Student: What is the target, and where does the binder sit?

Tutor: It is a putative restriction endonuclease domain-containing protein from Cyanophyceae, possibly just one domain of it. The site spans helices, strands and loops, with many hydrophobic side chains and some charged ones.

Student: The target's sequence is: MFTTLYTMTLISSKSLTLPEFLSLTPPDGDITYELVDGEAIPKMSPKFFHSRLTGALFLLLDRWNQGRGEVGIEWAIVLSKNDRDWCPVPDLLYISPERLGDITLTDEACPVPPELVIEIISPEQSFSSLSEKAVDYLKAGVSRVPGD

The starting design, a 91-residue minibinder, is: MKDVAERIDEKGAMDVYSSPKPFLAAFILRKLVKAMNEKDPKKKEKLEDEKLKLFDEFMKEADNQKGLDYVSAEEVENKSDEELEKAFKEE

The two are predicted to dock like this:
């Protein structure tokens, strides 16, 4: 059995626009995708350490936030990178009421750069790719990018 | 899985890229990992309060800093709490 939809999503020869990406139904609903340079790129599934650390960080953020802003877990963000749409999905984010302004949140990607994003990498990922992503976040208007 | 939890505690030093203050971020993460593994409720609460205060400090720094910096897990692992505090206060 061959999953044609999964293959087309991962190796598409055609660039995805932001609306096309946001409207995709992934062939595997358990996989989170990011939009990078017109391609839907899958995120690695979290393992035990990543999951435990994410939970502990969420509790810290939630306690610190005290209901003022929004704390997101795997919440996609609409950003720009090199004049192209970039939709990363950080492990955690915090967006303040000040950055949201008059925007009413709906069940959509985060519409503006949040104040904080947190990315936890697995040991097999390279530090250079994490440092590049962190710089891209800062260029896109994110204020804080701690990387684990 | 007790061994896995102890491995996380033993590896409480992680590679950190942060803007701002990577040493402060690393210290917060150390306290967070210690709190995750602390079995005494009173000690755990104290660790939670300490990391919350440090995190509040971290969130107040960001408005005027633009650099991304890095500290290795090895460097963090080799520093005591006192040495980490000195490092981030000098950032």
């Amino acid at each position: 059995m061959f999953t044609t939809l999964y293959t087309m999503t991962l190796i598409s020869s055609k660039s995805l626009t932001l609306p096309e990406f946001l409207s995709l139904t992934p062939p595997d609903g358990d996989i989170t995708y990011e939009l990078v340079d017109g391609e839907a790129i899958p995120k690695m599934s979290p393992k035990f350490f990543h999951s435990r650390l994410t939970g502990a960080l969420f509790l810290l953020l939630d306690r610190w936030n005290q209901g003022r802003g929004e704390v997101g877990i795997e919440w996609a963000i609409v950003l720009s990178k090199n004049d192209r749409d970039w939709c990363p999905v950080p492990d955690l984010l915090y967006i303040s009421p000040e950055r949201l302004g008059d925007i009413t949140l709906t069940d959509e990607a985060c519409p503006v750069p949040p104040e904080l994003v947190i990315e936890i990498i697995s040991p097999e990922q390279s530090f250079s790719s994490l440092s590049e992503k962190a710089v891209d976040y800062l260029k896109a208007g994110v204020s804080r990018v701690p990387g684990d | 899985m007790k061994d896995v939890a102890e491995r996380i505690d033993e590896k409480g030093a992680m590679d950190v890229y942060s803007s701002p203050k990577p040493f402060l971020a690393a210290f917060i993460l150390r306290k967070l990992v210690k709190a995750m593994n602390e079995k005494d409720p009173k000690k755990k609460e104290k660790l939670e309060d300490e990391k919350l205060k440090l995190f509040d400090e971290f969130m107040k720094e960001a408005d005027n800093q633009k650099g991304l910096d890095y500290v290795s897990a090895e460097e963090v692992e080799n520093k005591s709490d006192e040495e980490l505090e000195k490092a981030f206060k000098e950032e």

How is each mutation judged?

Tutor: Structures and outcomes alike are computed by a prediction model, with nothing measured in a lab. Each trial mutates the working design, the best so far, and is compared with it.

Student: Binder S19, in strand 2, rests against target L138. Does binding get worse or better with S19Y?

Tutor: Most likely neither. The pose shifts, but tyrosine still meets L138, so its ring seems to add little to what serine offers. We keep S19.

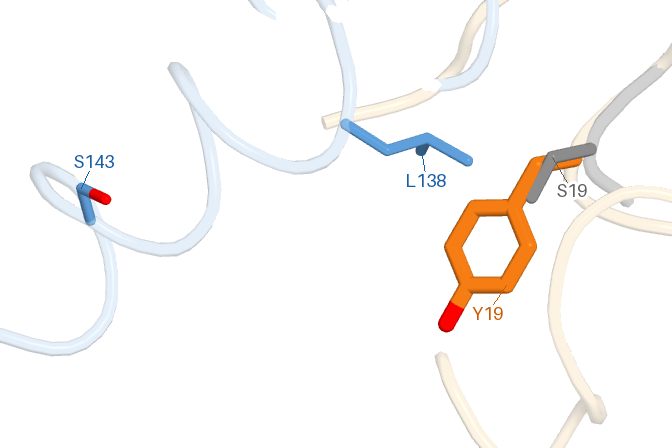
S19Y near target L138 and S143, with the old side chain gray, the new one orange and target residues blue. These views use one predicted model apiece and draw its polar contacts as dashes; only those that persist from model to model count as bonds in the text.

Student: In the same binder strand, Y17 contacts target L130 and S131. Does Y17N enhance binding?

Tutor: No, predicted binding is essentially unaltered, so Y17 stays. The binder shifts and asparagine finds no lasting contact, which suggests the ring's packing is dispensable in this design.

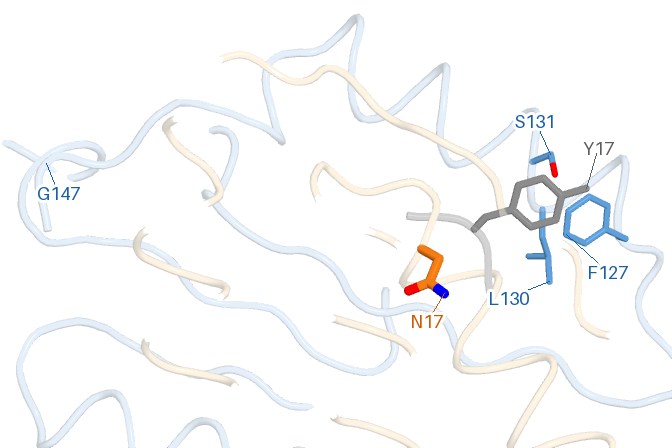
Y17N with target F127, L130 and S131.

Student: Binder M14, also in strand 2, only grazes target L53. Would M14L be a step backward?

Tutor: No, the prediction is more like standing still. Leucine has no consistent target partner, and losing such a marginal contact probably costs little. M14 remains.

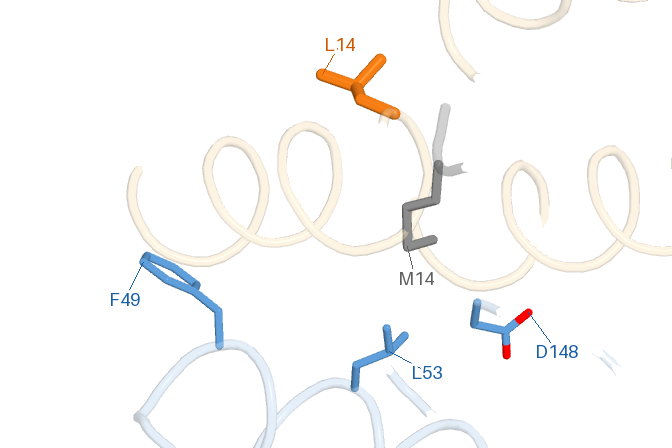
M14L with target F49, L53 and D148.

Student: Its neighbour D15 has no stable contact with the target. Would you expect D15F to loosen the binder's hold?

Tutor: Yes, the predicted hold loosens greatly, so we keep D15. Phenylalanine only brushes target I121, while binder V16 gains packing against target I121 and L130 in a shifted pose. The bulky ring may favour a poorer arrangement, but the contacts alone don't explain the loss.

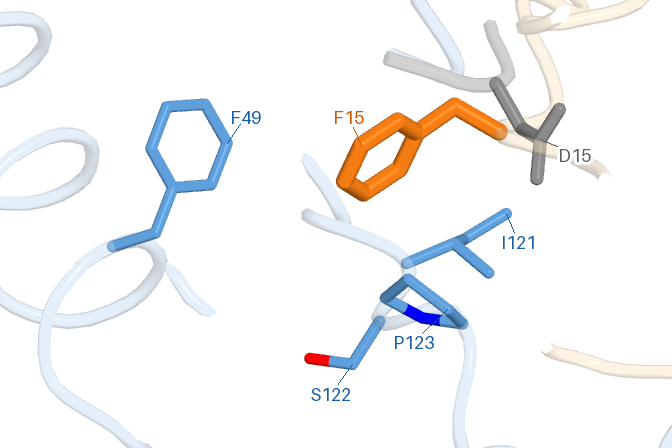
D15F near target F49, I121 and P123, with the old binder laid onto the new pose.

Student: Binder E61, in a loop, lightly touches target R144. Does E61K favour binding or disfavour it?

Tutor: Neither, the model suggests, and E61 stays. The pose moves and lysine has no steady partner. Since reversing the charge is tolerated, attraction to R144 probably contributes little here.

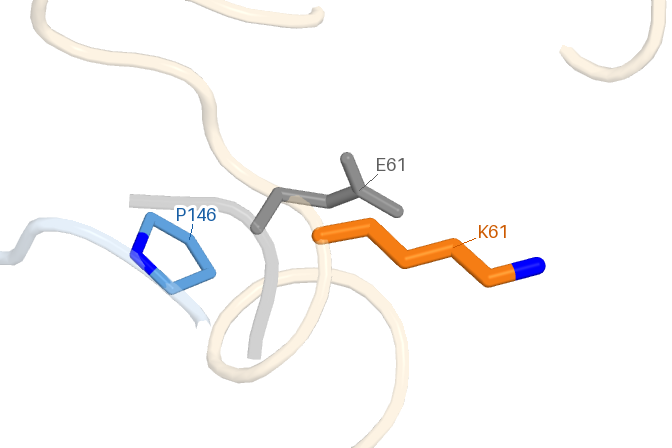
E61K with target P146.

Student: Binder F58, in helix 2, lies against target R144. If the F58V variant were made, would it lose grip?

Tutor: Yes, its predicted grip would loosen sharply. The model cannot place this variant reliably, so there are no new contacts to interpret. Valine is smaller and its beta branching suits helices poorly, so it could harm either packing or the binder's fold. F58 is retained.

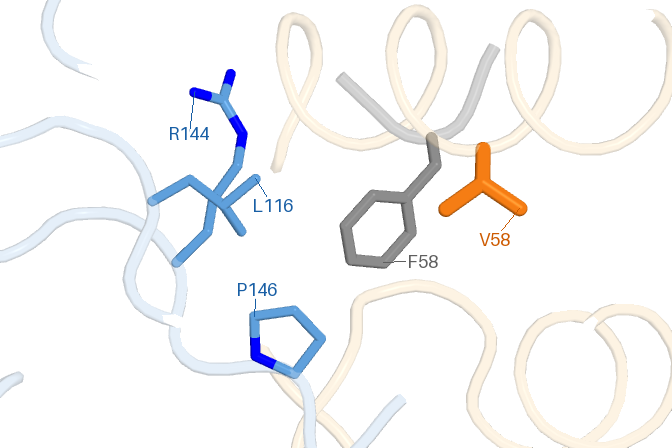
F58V with target L116, R144 and P146.

Student: F55, on the same binder helix, nestles among target L60, L61, W64 and L116. Is binding better or worse with F55M?

Tutor: Worse, most likely. Methionine keeps L60, L61 and W64 but misses L116. The pose shifts, and binder D56 loses its packing against target W64, although binder E48 gains a salt bridge to target R63. A broad, rigid ring probably fills this hydrophobic patch better than a flexible chain, so F55 stays.

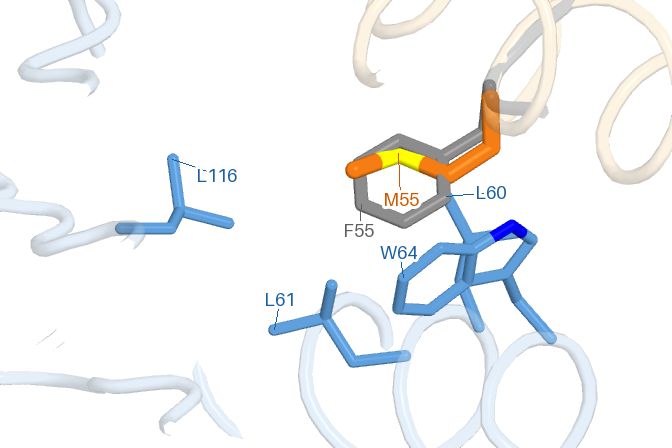
F55M with target L60, L61, W64 and L116.

Student: Binder D3, in strand 1, makes no lasting target contact. Does D3V enhance binding?

Tutor: Yes, it greatly enhances predicted binding, and V3 enters the working design. Valine settles against target A134, Y137 and L138, the pose shifts, and binder I8 now reaches target L53. The likely reason is that this largely nonpolar patch welcomes valine, whereas burying aspartate's charge is costly. Beta branching also suits a strand.

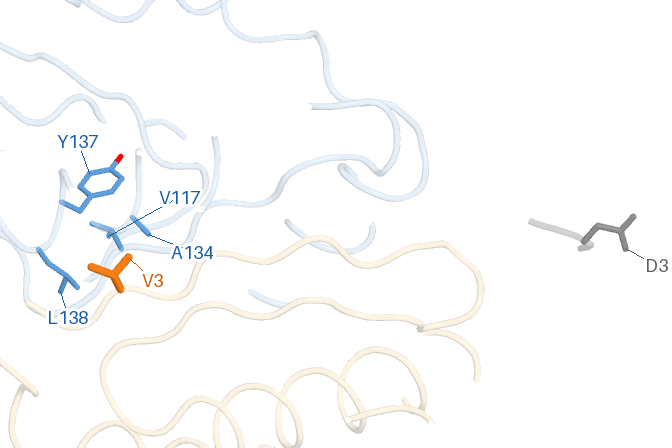
D3V near target V117, A134, Y137 and L138, with the old binder laid onto the new pose.

Student: In that working design, L29 of helix 1 contacts target L57. Would L29E be a step backward?

Tutor: Yes, modelled binding worsens, so L29 stays. Glutamate hardly reaches L57. Binder I8 trades target L53 for H50, binder K2 gains a salt bridge to target E115, and binder V4 meets target I118. Those gains apparently fail to offset putting a charge beside a hydrophobic residue.

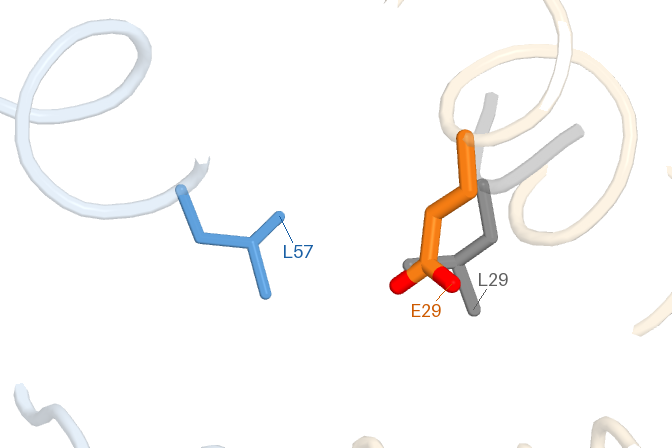
L29E with target L57.

Student: Binder E6, in strand 1, forms backbone hydrogen bonds with the backbone of target E119 and I121. Would you expect E6A to loosen the hold?

Tutor: No, it is predicted to tighten it, and A6 joins V3 in the working design. The backbone bonds persist, and binder L52 gains contact with target L60. Strand pairing doesn't require the glutamate side chain, and removing it may relieve crowding or repulsion near target E119.

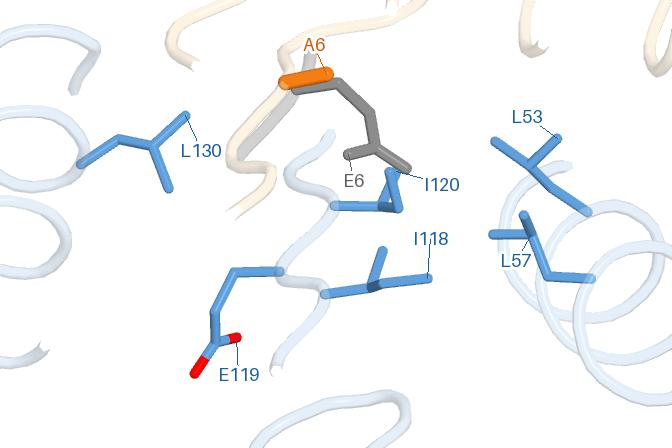
E6A with target L53, I118, E119 and I120.

Student: Binder N64 sits in a loop, without a regular target partner. Does N64D favour binding or disfavour it?

Tutor: Neither, it seems from the prediction. Aspartate finds no partner either, so the added charge probably has little to act on. We keep N64.

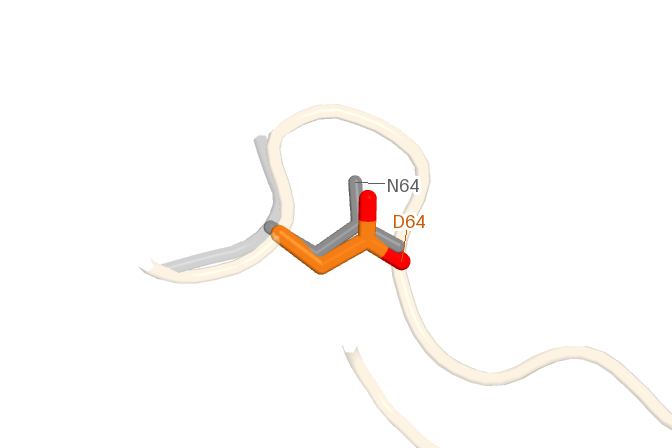
N64D, with no target residue close enough to be drawn.

Student: Binder M36, in helix 1, touches target F49, R52, L53 and A56, and its backbone hydrogen-bonds to R52. Would an M36F variant lose grip?

Tutor: No, its computed grip stays about the same. Phenylalanine keeps all of these except A56, while binder N37 loses its hydrogen bond to R52. The ring may make up for those losses, but it brings no clear advantage, so M36 remains.

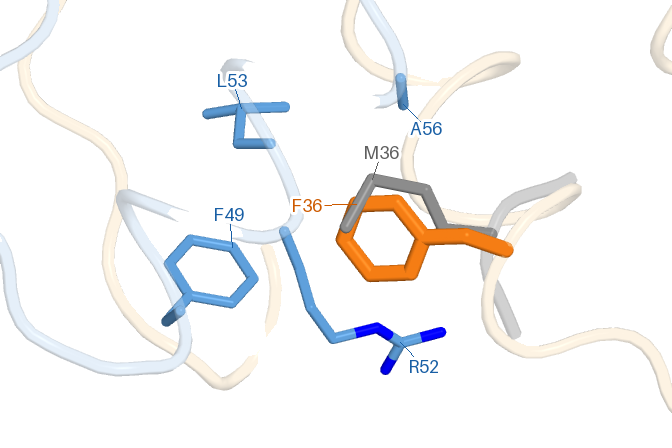
M36F with target F49, R52, L53 and A56.

Student: E10, in a binder loop, leans on target F49. Does binding get worse or better with E10D?

Tutor: Most likely neither. Aspartate keeps the charge and still reaches F49, so the extra length seems unimportant. E10 stays.

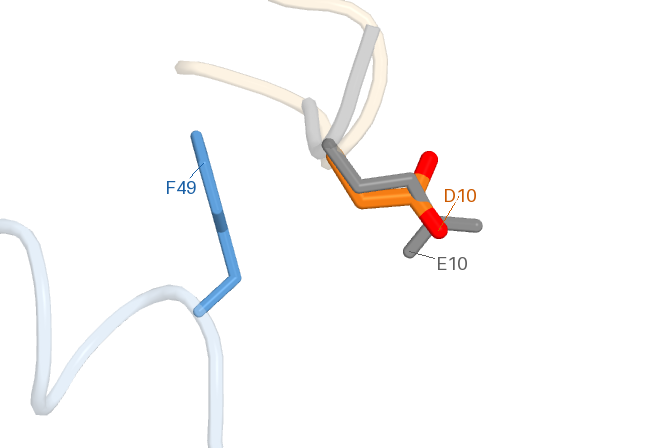
E10D with target F49.

Student: Binder I28, in helix 1, just skims target L60. Does I28L enhance binding?

Tutor: No, binding is much the same in the model. Leucine is equally peripheral, so moving the branch apparently adds no useful packing. We retain I28.

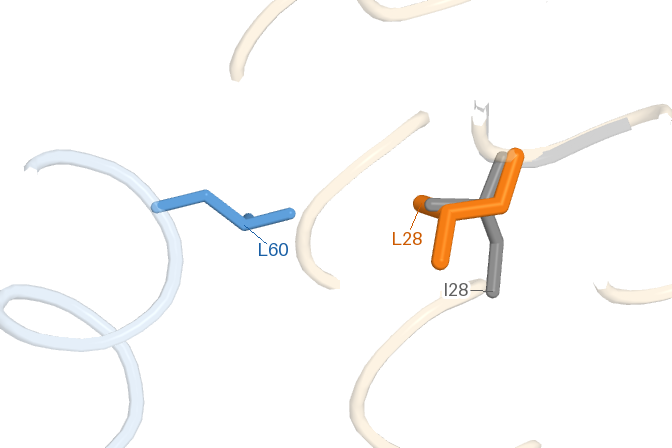
I28L with target L60.

Student: A turn along that helix, L32 sits against target L53, A56 and L57. Would L32I be a step backward?

Tutor: No, it is expected to stand still, and L32 stays. Isoleucine keeps L57 and exchanges L53 and A56 for target L60, plausibly an even trade along one hydrophobic surface.

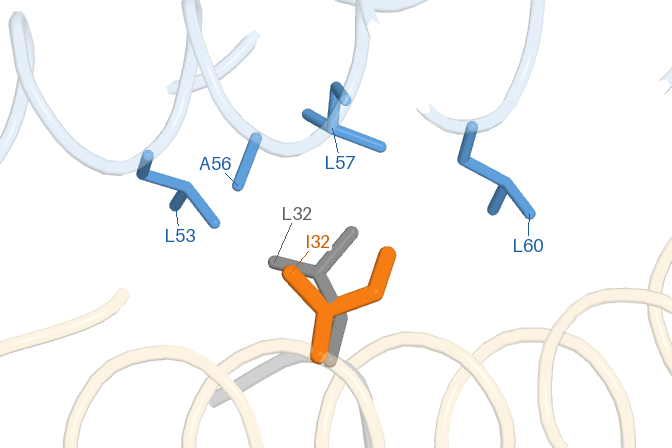
L32I with target L53, A56, L57 and L60.

Student: Binder R7, in strand 1, lies along target I121, S122, P123 and F127. Would you expect R7K to loosen the hold?

Tutor: No, the predicted hold is about unchanged. Lysine keeps all but S122, suggesting that either long, positively charged side chain can cover this surface. R7 remains.

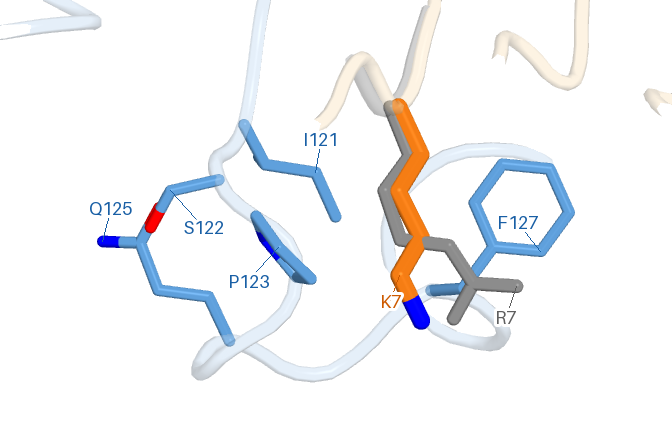
R7K with target I121, S122, P123 and F127.

Student: M1, in the loop at the binder's N-terminus, contacts target P113, P114, V117, Y137 and G141. Does M1Y favour binding or disfavour it?

Tutor: The prediction disfavours it, so we keep M1. Tyrosine retains those partners and adds target L138, but binder D63 loses its salt bridge to target R99. Accommodating the stiffer ring may disturb the interface elsewhere, though that link is uncertain.

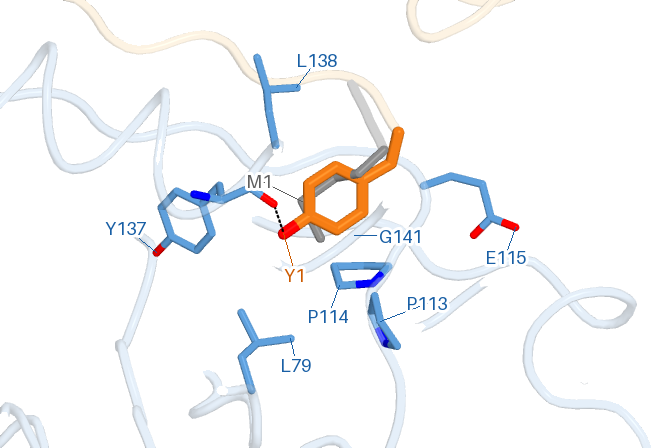
M1Y with target P113, P114, Y137, L138 and G141.

Student: Which design ranks best overall?

Tutor: The one carrying D3V and E6A, which is predicted to bind far better than the start, with a confidently modelled interface. Its sequence is: MKVVAARIDEKGAMDVYSSPKPFLAAFILRKLVKAMNEKDPKKKEKLEDEKLKLFDEFMKEADNQKGLDYVSAEEVENKSDEELEKAFKEE

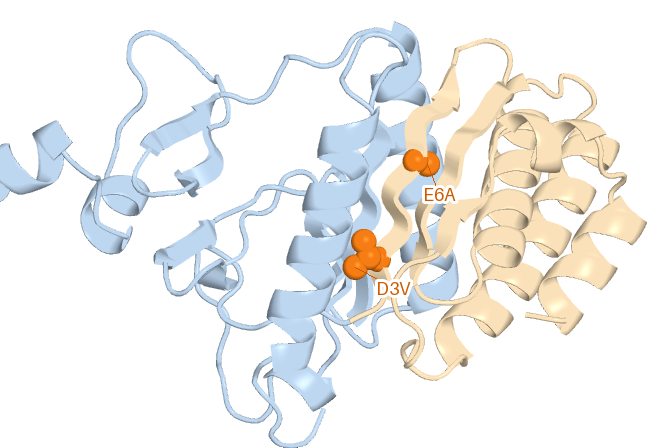
The whole final complex, with the target pale blue, the binder pale orange and side chains that differ from the start as orange spheres.

Student: So what does this target want from a binder?

Tutor: The predictions favour a strand that pairs with the target's backbone, here through binder K2, V4, A6 and I8 along target E115, V117, E119 and I121. On that strand, they prefer nonpolar side chains to acids at two places: valine at position 3, facing target A134, Y137 and L138, and small alanine at position 6. Flexible methionine does better than tyrosine at position 1, while position 7 accepts arginine or lysine.

They also favour hydrophobic cover for the target's helical surface from F49 to W64. Binder position 55 prefers phenylalanine to methionine, and 29 prefers leucine to glutamate. Position 32 takes leucine or isoleucine, and 36 takes methionine or phenylalanine.

The changes to avoid most are phenylalanine at binder position 15 and valine at 58, both large predicted losses in the starting design. Swaps at peripheral positions 14, 28, 61 and 64 make little difference. Added contacts alone are a poor guide, since several variants gain some and still rank lower.